Mutating a nanobody against a DUF1292 protein

The target was a small, acidic DUF1292 domain-containing protein from the Terrabacteria group. Its site combined a helical stretch from Leu67 to Leu82, strand residues such as Tyr16, Leu30 and Thr44, and a loop from Asp38 to Asp43.

Target sequence: MKVDTIVEMENGENFYIADETVQNGVKYYLANKVDENDEPTTDTKIFKETLDGNDIYLDVVKDESELNYLGAIFLANFSNDLEEEA

The starting binder was a 122-residue nanobody: QVQLQESGGGLVQAGGSLRLSCAASGNNFIINGAGWYRQAPGKERELVAGIFDPGITFYADSVKGRFTISRDNAKNTVYLQMNSLKPEDTAVYYCAVVVSSRSDPRASYFYWGQGTQVTVSS

In silico complex, binder last:
């Protein structure tokens, strides 16, 4: 997935890809659900990228320890990225 | 622009509780994520707790089991419930929010609060 794009999932839900990070060789995405009017919602998910040969799979991160670790990283990224742009 | 108003800080004895609030005001925004950071004298600012809805919460090891972050989307307010307070929890606490414009989901902003002092006496 590409940061700063809106992606449609197989279930028809749309997500804005707000950020990405690589941790221990694994790529993760922070995504905000967008409603049918392309307006942001408060629904947020973290996706984990899994490679299987040439195929790329995305799974929602649900493990509490993993969410705790990744959440802190993504929040810090917003702090750093936005301060640099100012 | 979005403005943040922190409240709930103060002086409390060890073992006590405080509830911090961070109310965001402004037009045409939603809160995507939020956090509480703290900074004690002579130390670097550190993350205490953070939240991305609906079920992504995260905490510093030093506060797990004692602090709870939550939010009320209807009020655009973020809370930090602090229980079993210790003298080492003494710091200025800062609210931080990640917001999106309702007009453009790609327009994201990060805002810091002004800070509220929490002092825990032994």
């Amino acid at each position: 997935m590409k940061v700063d794009t809106i992606v449609e999932m197989e279930n028809g839900e749309n997500f804005y890809i707000a950020d990405e990070t690589v941790q221990n060789g694994v790529k993760y995405y922070l995504a905000n659900k967008v409603d049918e009017n392309d307006e942001p919602t408060t629904d947020t998910k973290i996706f984990k990228e899994t490679l299987d040969g040439n195929d790329i799979y995305l799974d929602v991160v649900k493990d509490e320890s993993e969410l705790n670790y990744l959440g802190a990283i993504f929040l810090a990224n917003f702090s750093n990225d936005l301060e640099e742009e100012a | 622009q979005v403005q943040l108003q922190e409240s709930g800080g103060g002086l409390v004895q060890a073992g006590g509780s405080l509830r911090l609030s961070c109310a965001a005001s402004g037009n045409n925004f939603i809160i995507n994520g939020a956090g509480w950071y703290r900074q004690a004298p002579g130390k670097e600012r550190e993350l205490v707790a953070g939240i991305f809805d609906p079920g992504i919460t995260f905490y510093a090891d030093s506060v797990k089991g004692r602090f709870t972050i939550s939010r009320d989307n209807a009020k655009n307010t973020v809370y930090l419930q602090m229980n079993s307070l210790k003298p080492e929890d003494t710091a200025v606490y800062y609210c931080a929010v990640v917001v999106s414009s309702r007009s453009d989901p790609r327009a994201s902003y990060f805002y810091w609060g002004q800070g509220t002092q929490v002092t825990v006496s032994s």

Residues are numbered sequentially along each chain, without an antibody numbering scheme. All structures and binding outcomes here were computed, not measured. Each round mutated the parent sequence, meaning the best nanobody so far, and was compared with it.

In round one, the predicted verdict on Ile31→Val + Ile56→Met was reduced binding. CDR1 position 31 only grazed target Thr42 with either side chain. In CDR2, methionine kept isoleucine's contacts with target Ile46 and Leu67 and added Lys45, so the contacts did not explain the decline.

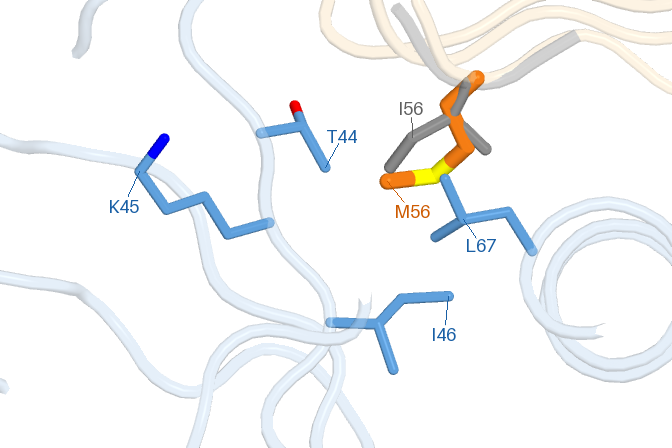
Ile56→Met beside target Thr44, Lys45, Ile46 and Leu67, with the old side chain gray, the new one orange and target residues blue. Here and below, any dashes link polar atoms that lie close in one sampled model; the text follows the consensus of the predictions, so the two can differ.

For Asp53→Asn + Arg106→Gln, the predicted binding outlook was negative. CDR2 position 53 still hydrogen-bonded to the backbone of target Thr44, and CDR3 position 106 still lay against target Tyr16. Elsewhere, binder Asn32 and Ser100 lost their packing on target Asn32 and Pro40, respectively, which may have contributed.

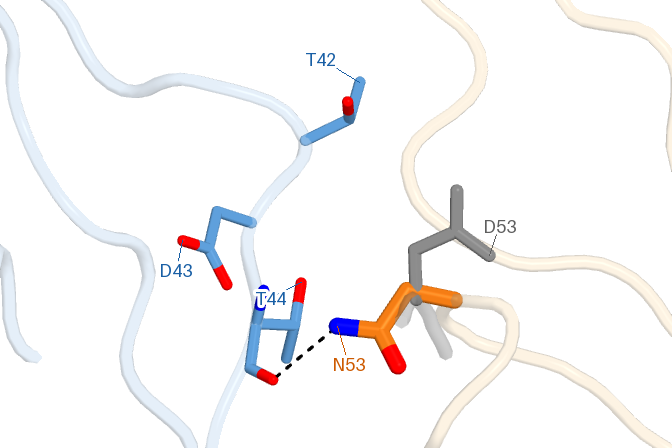
Asp53→Asn with target Thr42, Asp43 and Thr44.

According to the prediction, Ser108→Ile made the binder better at holding the target. This CDR3 serine had only brushed target Leu82, whereas isoleucine settled against Tyr16 and Phe78. A larger nonpolar side chain probably suited those aromatic rings, and the variant became the parent sequence.

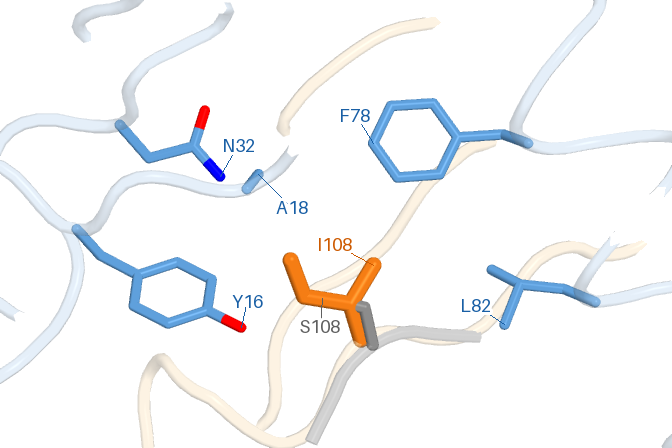
Ser108→Ile with target Tyr16, Ala18, Asn32, Phe78 and Leu82.

Introducing Phe52→Thr + Tyr59→Leu, both in CDR2, gave a large decline in predicted binding. The variant could not be placed confidently on the target. Phe52 had nestled among target Leu30, Thr44, Gly71, Leu75 and Phe78, while Tyr59 had bonded to Asn68 through its backbone. Losing the phenylalanine ring seemed the likelier cause, though it was not tested alone.

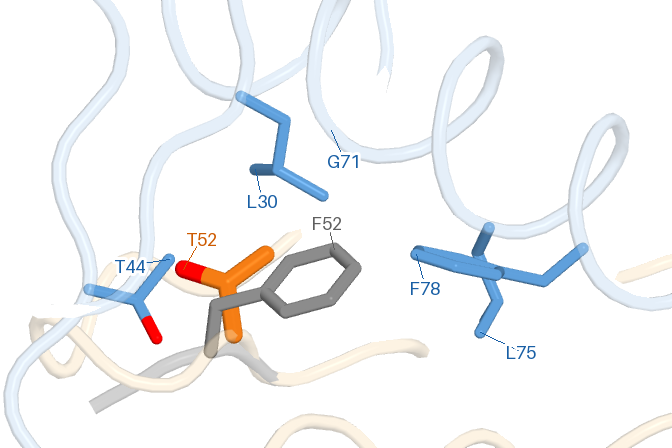
Phe52→Thr, laid onto the parent's pose, with target Leu30, Thr44, Gly71, Leu75 and Phe78.

The Tyr59→Val + Phe110→Met variant was expected to bind more weakly than the parent sequence. Valine lost the backbone hydrogen bond to target Asn68. In CDR3, methionine kept phenylalanine's contacts with target Phe78, Ser79 and Leu82 and also reached Leu75. Either the missing bond or the swap of a flat ring for a flexible chain could have been responsible.

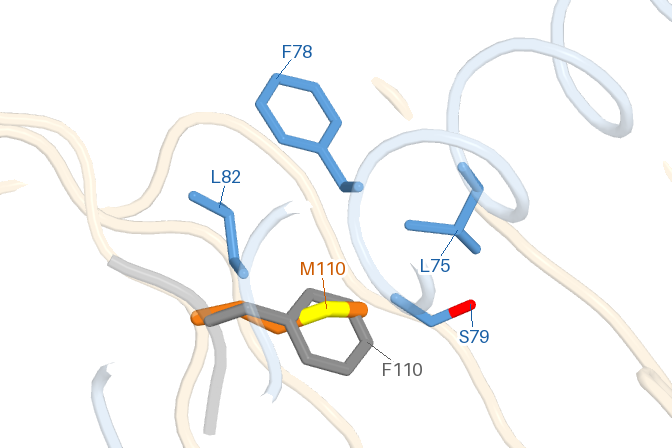
Phe110→Met with target Leu75, Phe78, Ser79 and Leu82.

With Pro105→Asn, predicted affinity fell below that of the parent sequence. The CDR3 proline had rested on target Val34, Asp38 and Pro40. Asparagine kept Pro40, reached Tyr16 and hydrogen-bonded to the Asp38 backbone, but left Val34, and binder Asn32 lost its bond to the target Thr41 backbone. A polar amide may have fitted this partly greasy patch poorly.

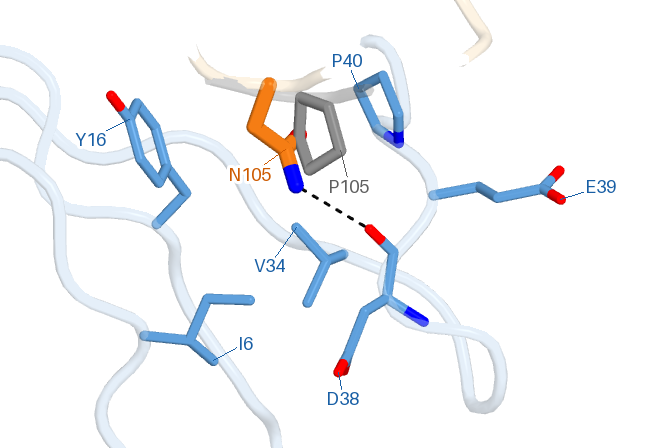
Pro105→Asn with target Ile6, Tyr16, Val34, Asp38, Glu39 and Pro40.

The computed verdict on Tyr59→Gly + Pro105→Leu was essentially unchanged binding. Glycine preserved the backbone bond to target Asn68, so that bond did not need the tyrosine ring. Leucine covered target Ile6, Tyr16, Val34 and Pro40, consistent with a nonpolar preference at 105. Losses at binder Asn32 and Ile108 may have offset any gain, and the parent sequence was kept.

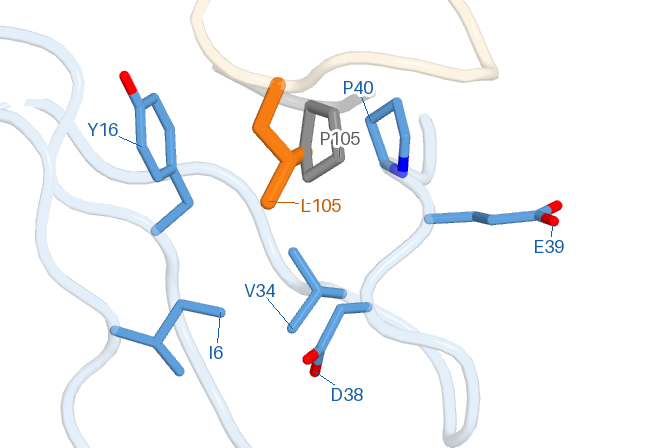
Pro105→Leu with target Ile6, Tyr16, Val34, Asp38, Glu39 and Pro40.

For Gly50→Glu, the predicted outlook was strongly negative, with no reliable bound arrangement. This CDR2 glycine had just touched target Leu75. A long, charged side chain probably found neither room nor a partner against that nonpolar helix face.

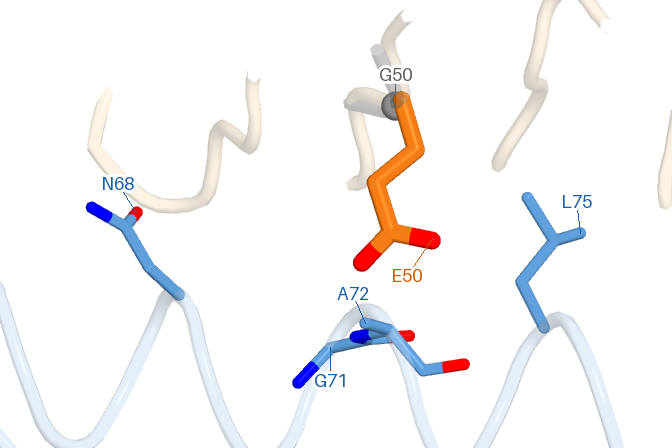
Gly50→Glu with target Asn68, Gly71, Ala72 and Leu75.

According to the prediction, Ile30→Ser + Pro54→Glu made the binder much worse at holding the target. In CDR1, isoleucine had spanned target Pro40, Thr41 and Thr42, but serine only skimmed Thr42. In CDR2, glutamate gave up proline's contact with target Asp43. Binder Asp53 also lost its backbone bond to target Thr44 and sat near the like-charged Asp43. The loop's grip seemed to loosen at both positions.

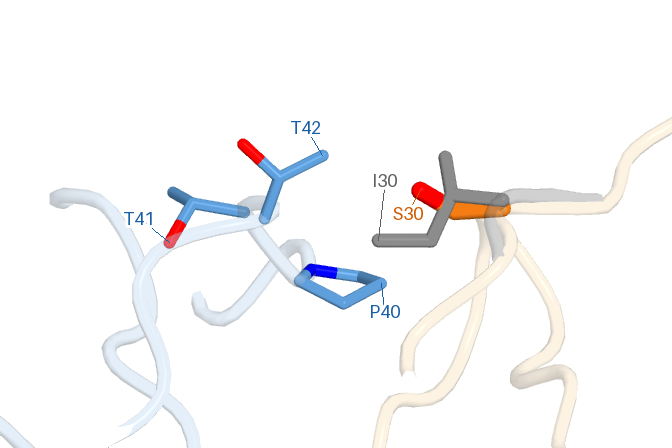
Ile30→Ser with target Pro40, Thr41 and Thr42.

Introducing Ser100→Thr + Tyr109→Thr, both in CDR3, improved predicted binding. Thr100 leaned on target Pro40 as serine had, and Thr109 lightly touched target Leu82, where tyrosine had made no lasting contact. Such small differences did not clearly explain the gain. Both mutations were carried forward.

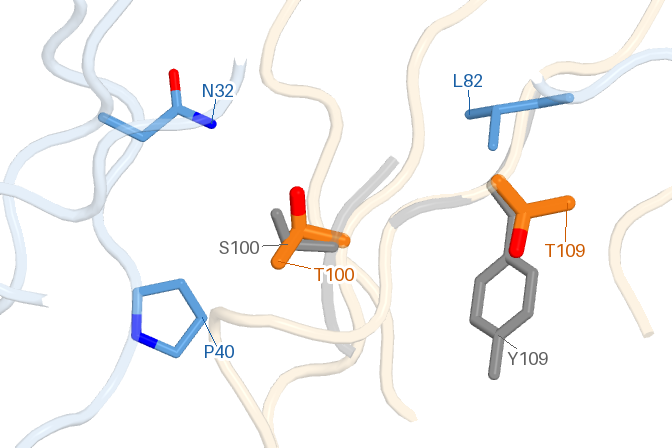
Ser100→Thr + Tyr109→Thr with target Asn32, Pro40 and Leu82.

One would have expected the Asn32→Leu + Ser101→Pro variant to bind more weakly than its parent. In CDR1, leucine still met the target's own Asn32, but had no amide to hydrogen-bond to the Thr41 backbone, a plausible cost. CDR3 position 101 stayed at the fringe of target Pro40, and framework Trp112 lost contact with target Glu83.

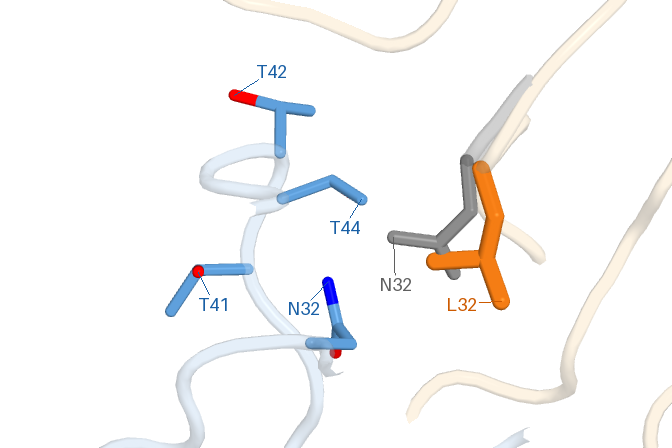
Binder Asn32→Leu with target Asn32, Thr41, Thr42 and Thr44.

With Ile30→Phe + Ile108→Val, predicted affinity declined. Phenylalanine retained target Pro40 and Thr42 but not Thr41, and binder Asn32 lost its contacts. The shorter valine kept target Phe78 but no longer reached Tyr16 or Leu82. Isoleucine appeared to fit better at both positions, although their effects could not be separated.

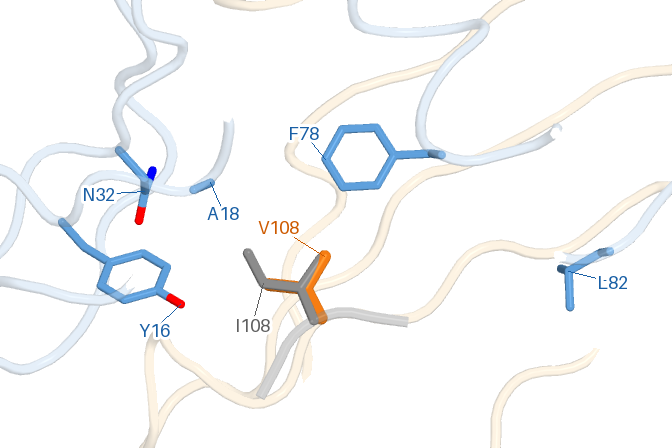
Ile108→Val with target Tyr16, Ala18, Asn32, Phe78 and Leu82.

The predicted verdict on Pro54→Asp + Gly55→Asp was improved binding, and this CDR2 pair joined the parent sequence. Asp54 gave up the contact with target Asp43, and position 55 still only grazed target Leu67. However, binder Phe52 gained a backbone bond to target Thr44, Ile56 packed against that same threonine, and framework Asn73 bonded to target Thr42. The benefit may have come from reseating CDR2, and it suggested that negative charge at 54 alone had not caused the earlier Ile30→Ser + Pro54→Glu decline.

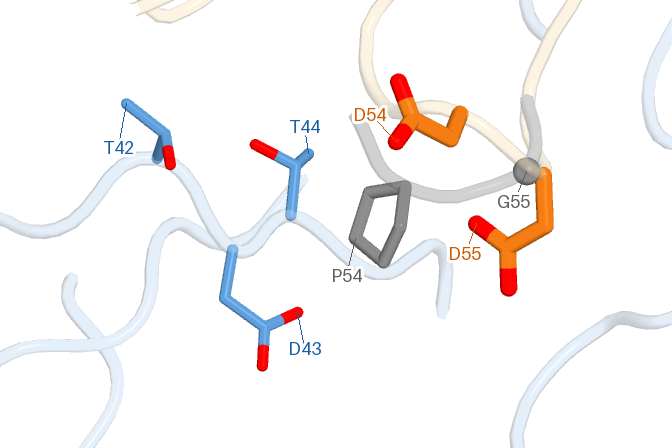
Pro54→Asp + Gly55→Asp with target Thr42, Asp43 and Thr44.

For Phe110→His, the predicted outlook was strongly negative. Histidine touched target Phe78 and bonded to its backbone, but lost Ser79 and Leu82. Binder Phe52 also lost target Phe78 and its Thr44 bond, and framework Arg71 lost its bond to target Thr42. The polar ring apparently unsettled more than its own surroundings.

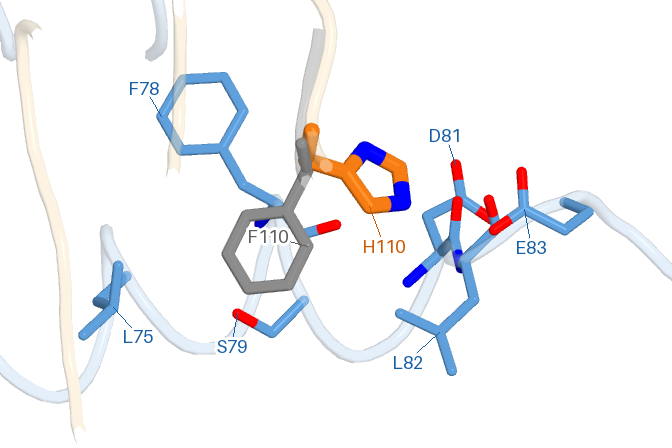
Phe110→His with target Leu75, Phe78, Ser79, Asp81, Leu82 and Glu83.

According to the prediction, Phe110→Ser made the binder worse at holding the target. Serine kept only target Leu82, and binder Phe52 again parted from target Phe78. Binder Trp112 picked up target Ser79 and Leu82, perhaps explaining why the loss was milder than with histidine.

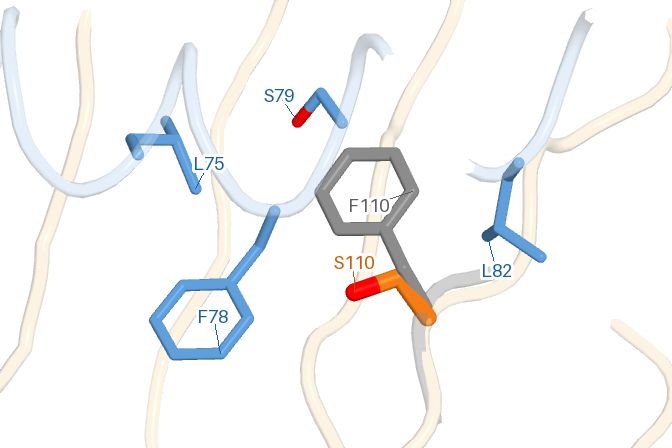
Phe110→Ser with target Leu75, Phe78, Ser79 and Leu82.

Introducing Asn32→Tyr + Phe58→Ser brought a large drop in predicted binding. Tyrosine reached target Ala18, Leu30, Asn32 and Thr44 but, like leucine, lacked the Thr41 bond. In CDR2, Phe58 had covered target Asn68, Gly71, Ala72 and Leu75. Serine bonded to the Asn68 and Ala72 backbones but left Gly71 and Leu75. Those bonds, and a new salt bridge from binder Arg106 to target Asp4, apparently could not compensate.

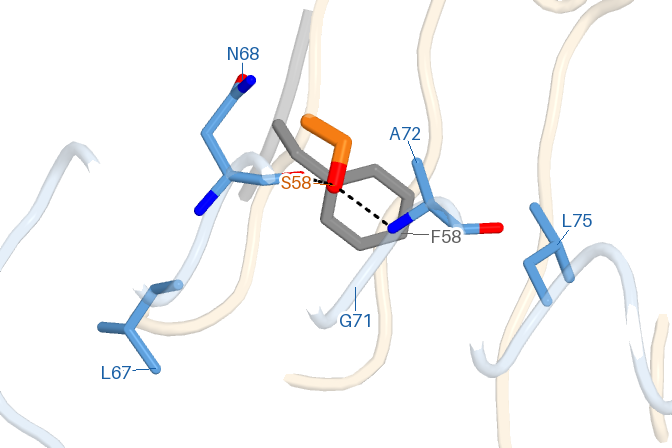
Phe58→Ser with target Leu67, Asn68, Gly71, Ala72 and Leu75.

The Thr109→Ser variant was expected to bind about as tightly as the parent sequence, which was retained. Serine lost threonine's faint touch on target Leu82, suggesting that this contact mattered little.

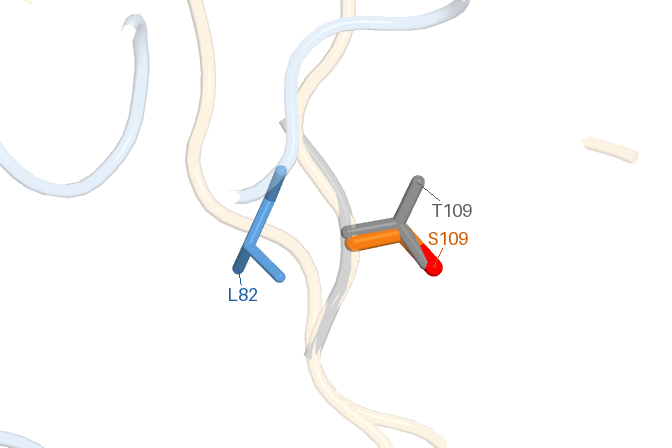
Thr109→Ser with target Leu82.

The best design overall carried Pro54→Asp + Gly55→Asp + Ser100→Thr + Ser108→Ile + Tyr109→Thr. It was predicted to bind far better than the starting nanobody, with a confidently modelled interface.

Final sequence: QVQLQESGGGLVQAGGSLRLSCAASGNNFIINGAGWYRQAPGKERELVAGIFDDDITFYADSVKGRFTISRDNAKNTVYLQMNSLKPEDTAVYYCAVVVTSRSDPRAITFYWGQGTQVTVSS

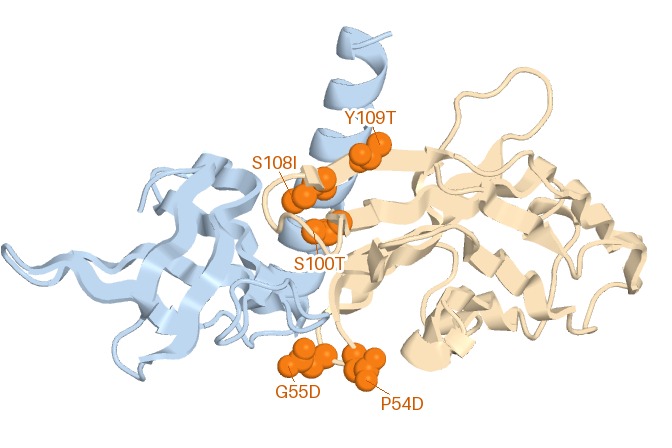
The final complex, with the target pale blue, the binder pale orange and side chains that differ from the start as orange spheres.

Against this target, the predictions favored large nonpolar side chains along the helix: binder Phe52, Phe58 and Phe110 around target Leu75 and Phe78, with Ile108 bridging Phe78 and Tyr16. At the target's loop, they favored Ile30, proline or possibly leucine at 105, and an Asn32 able to bond to the Thr41 backbone. CDR2 did best hydrogen-bonded to target Thr44, with aspartates accepted at 54 and 55. Support was most direct for positions 50, 105, 108 and 110, each mutated alone. The predictions argued against a bulky, charged replacement for Gly50, against shrinking the key phenylalanines or isoleucines, and against trading nonpolar packing for an extra hydrogen bond.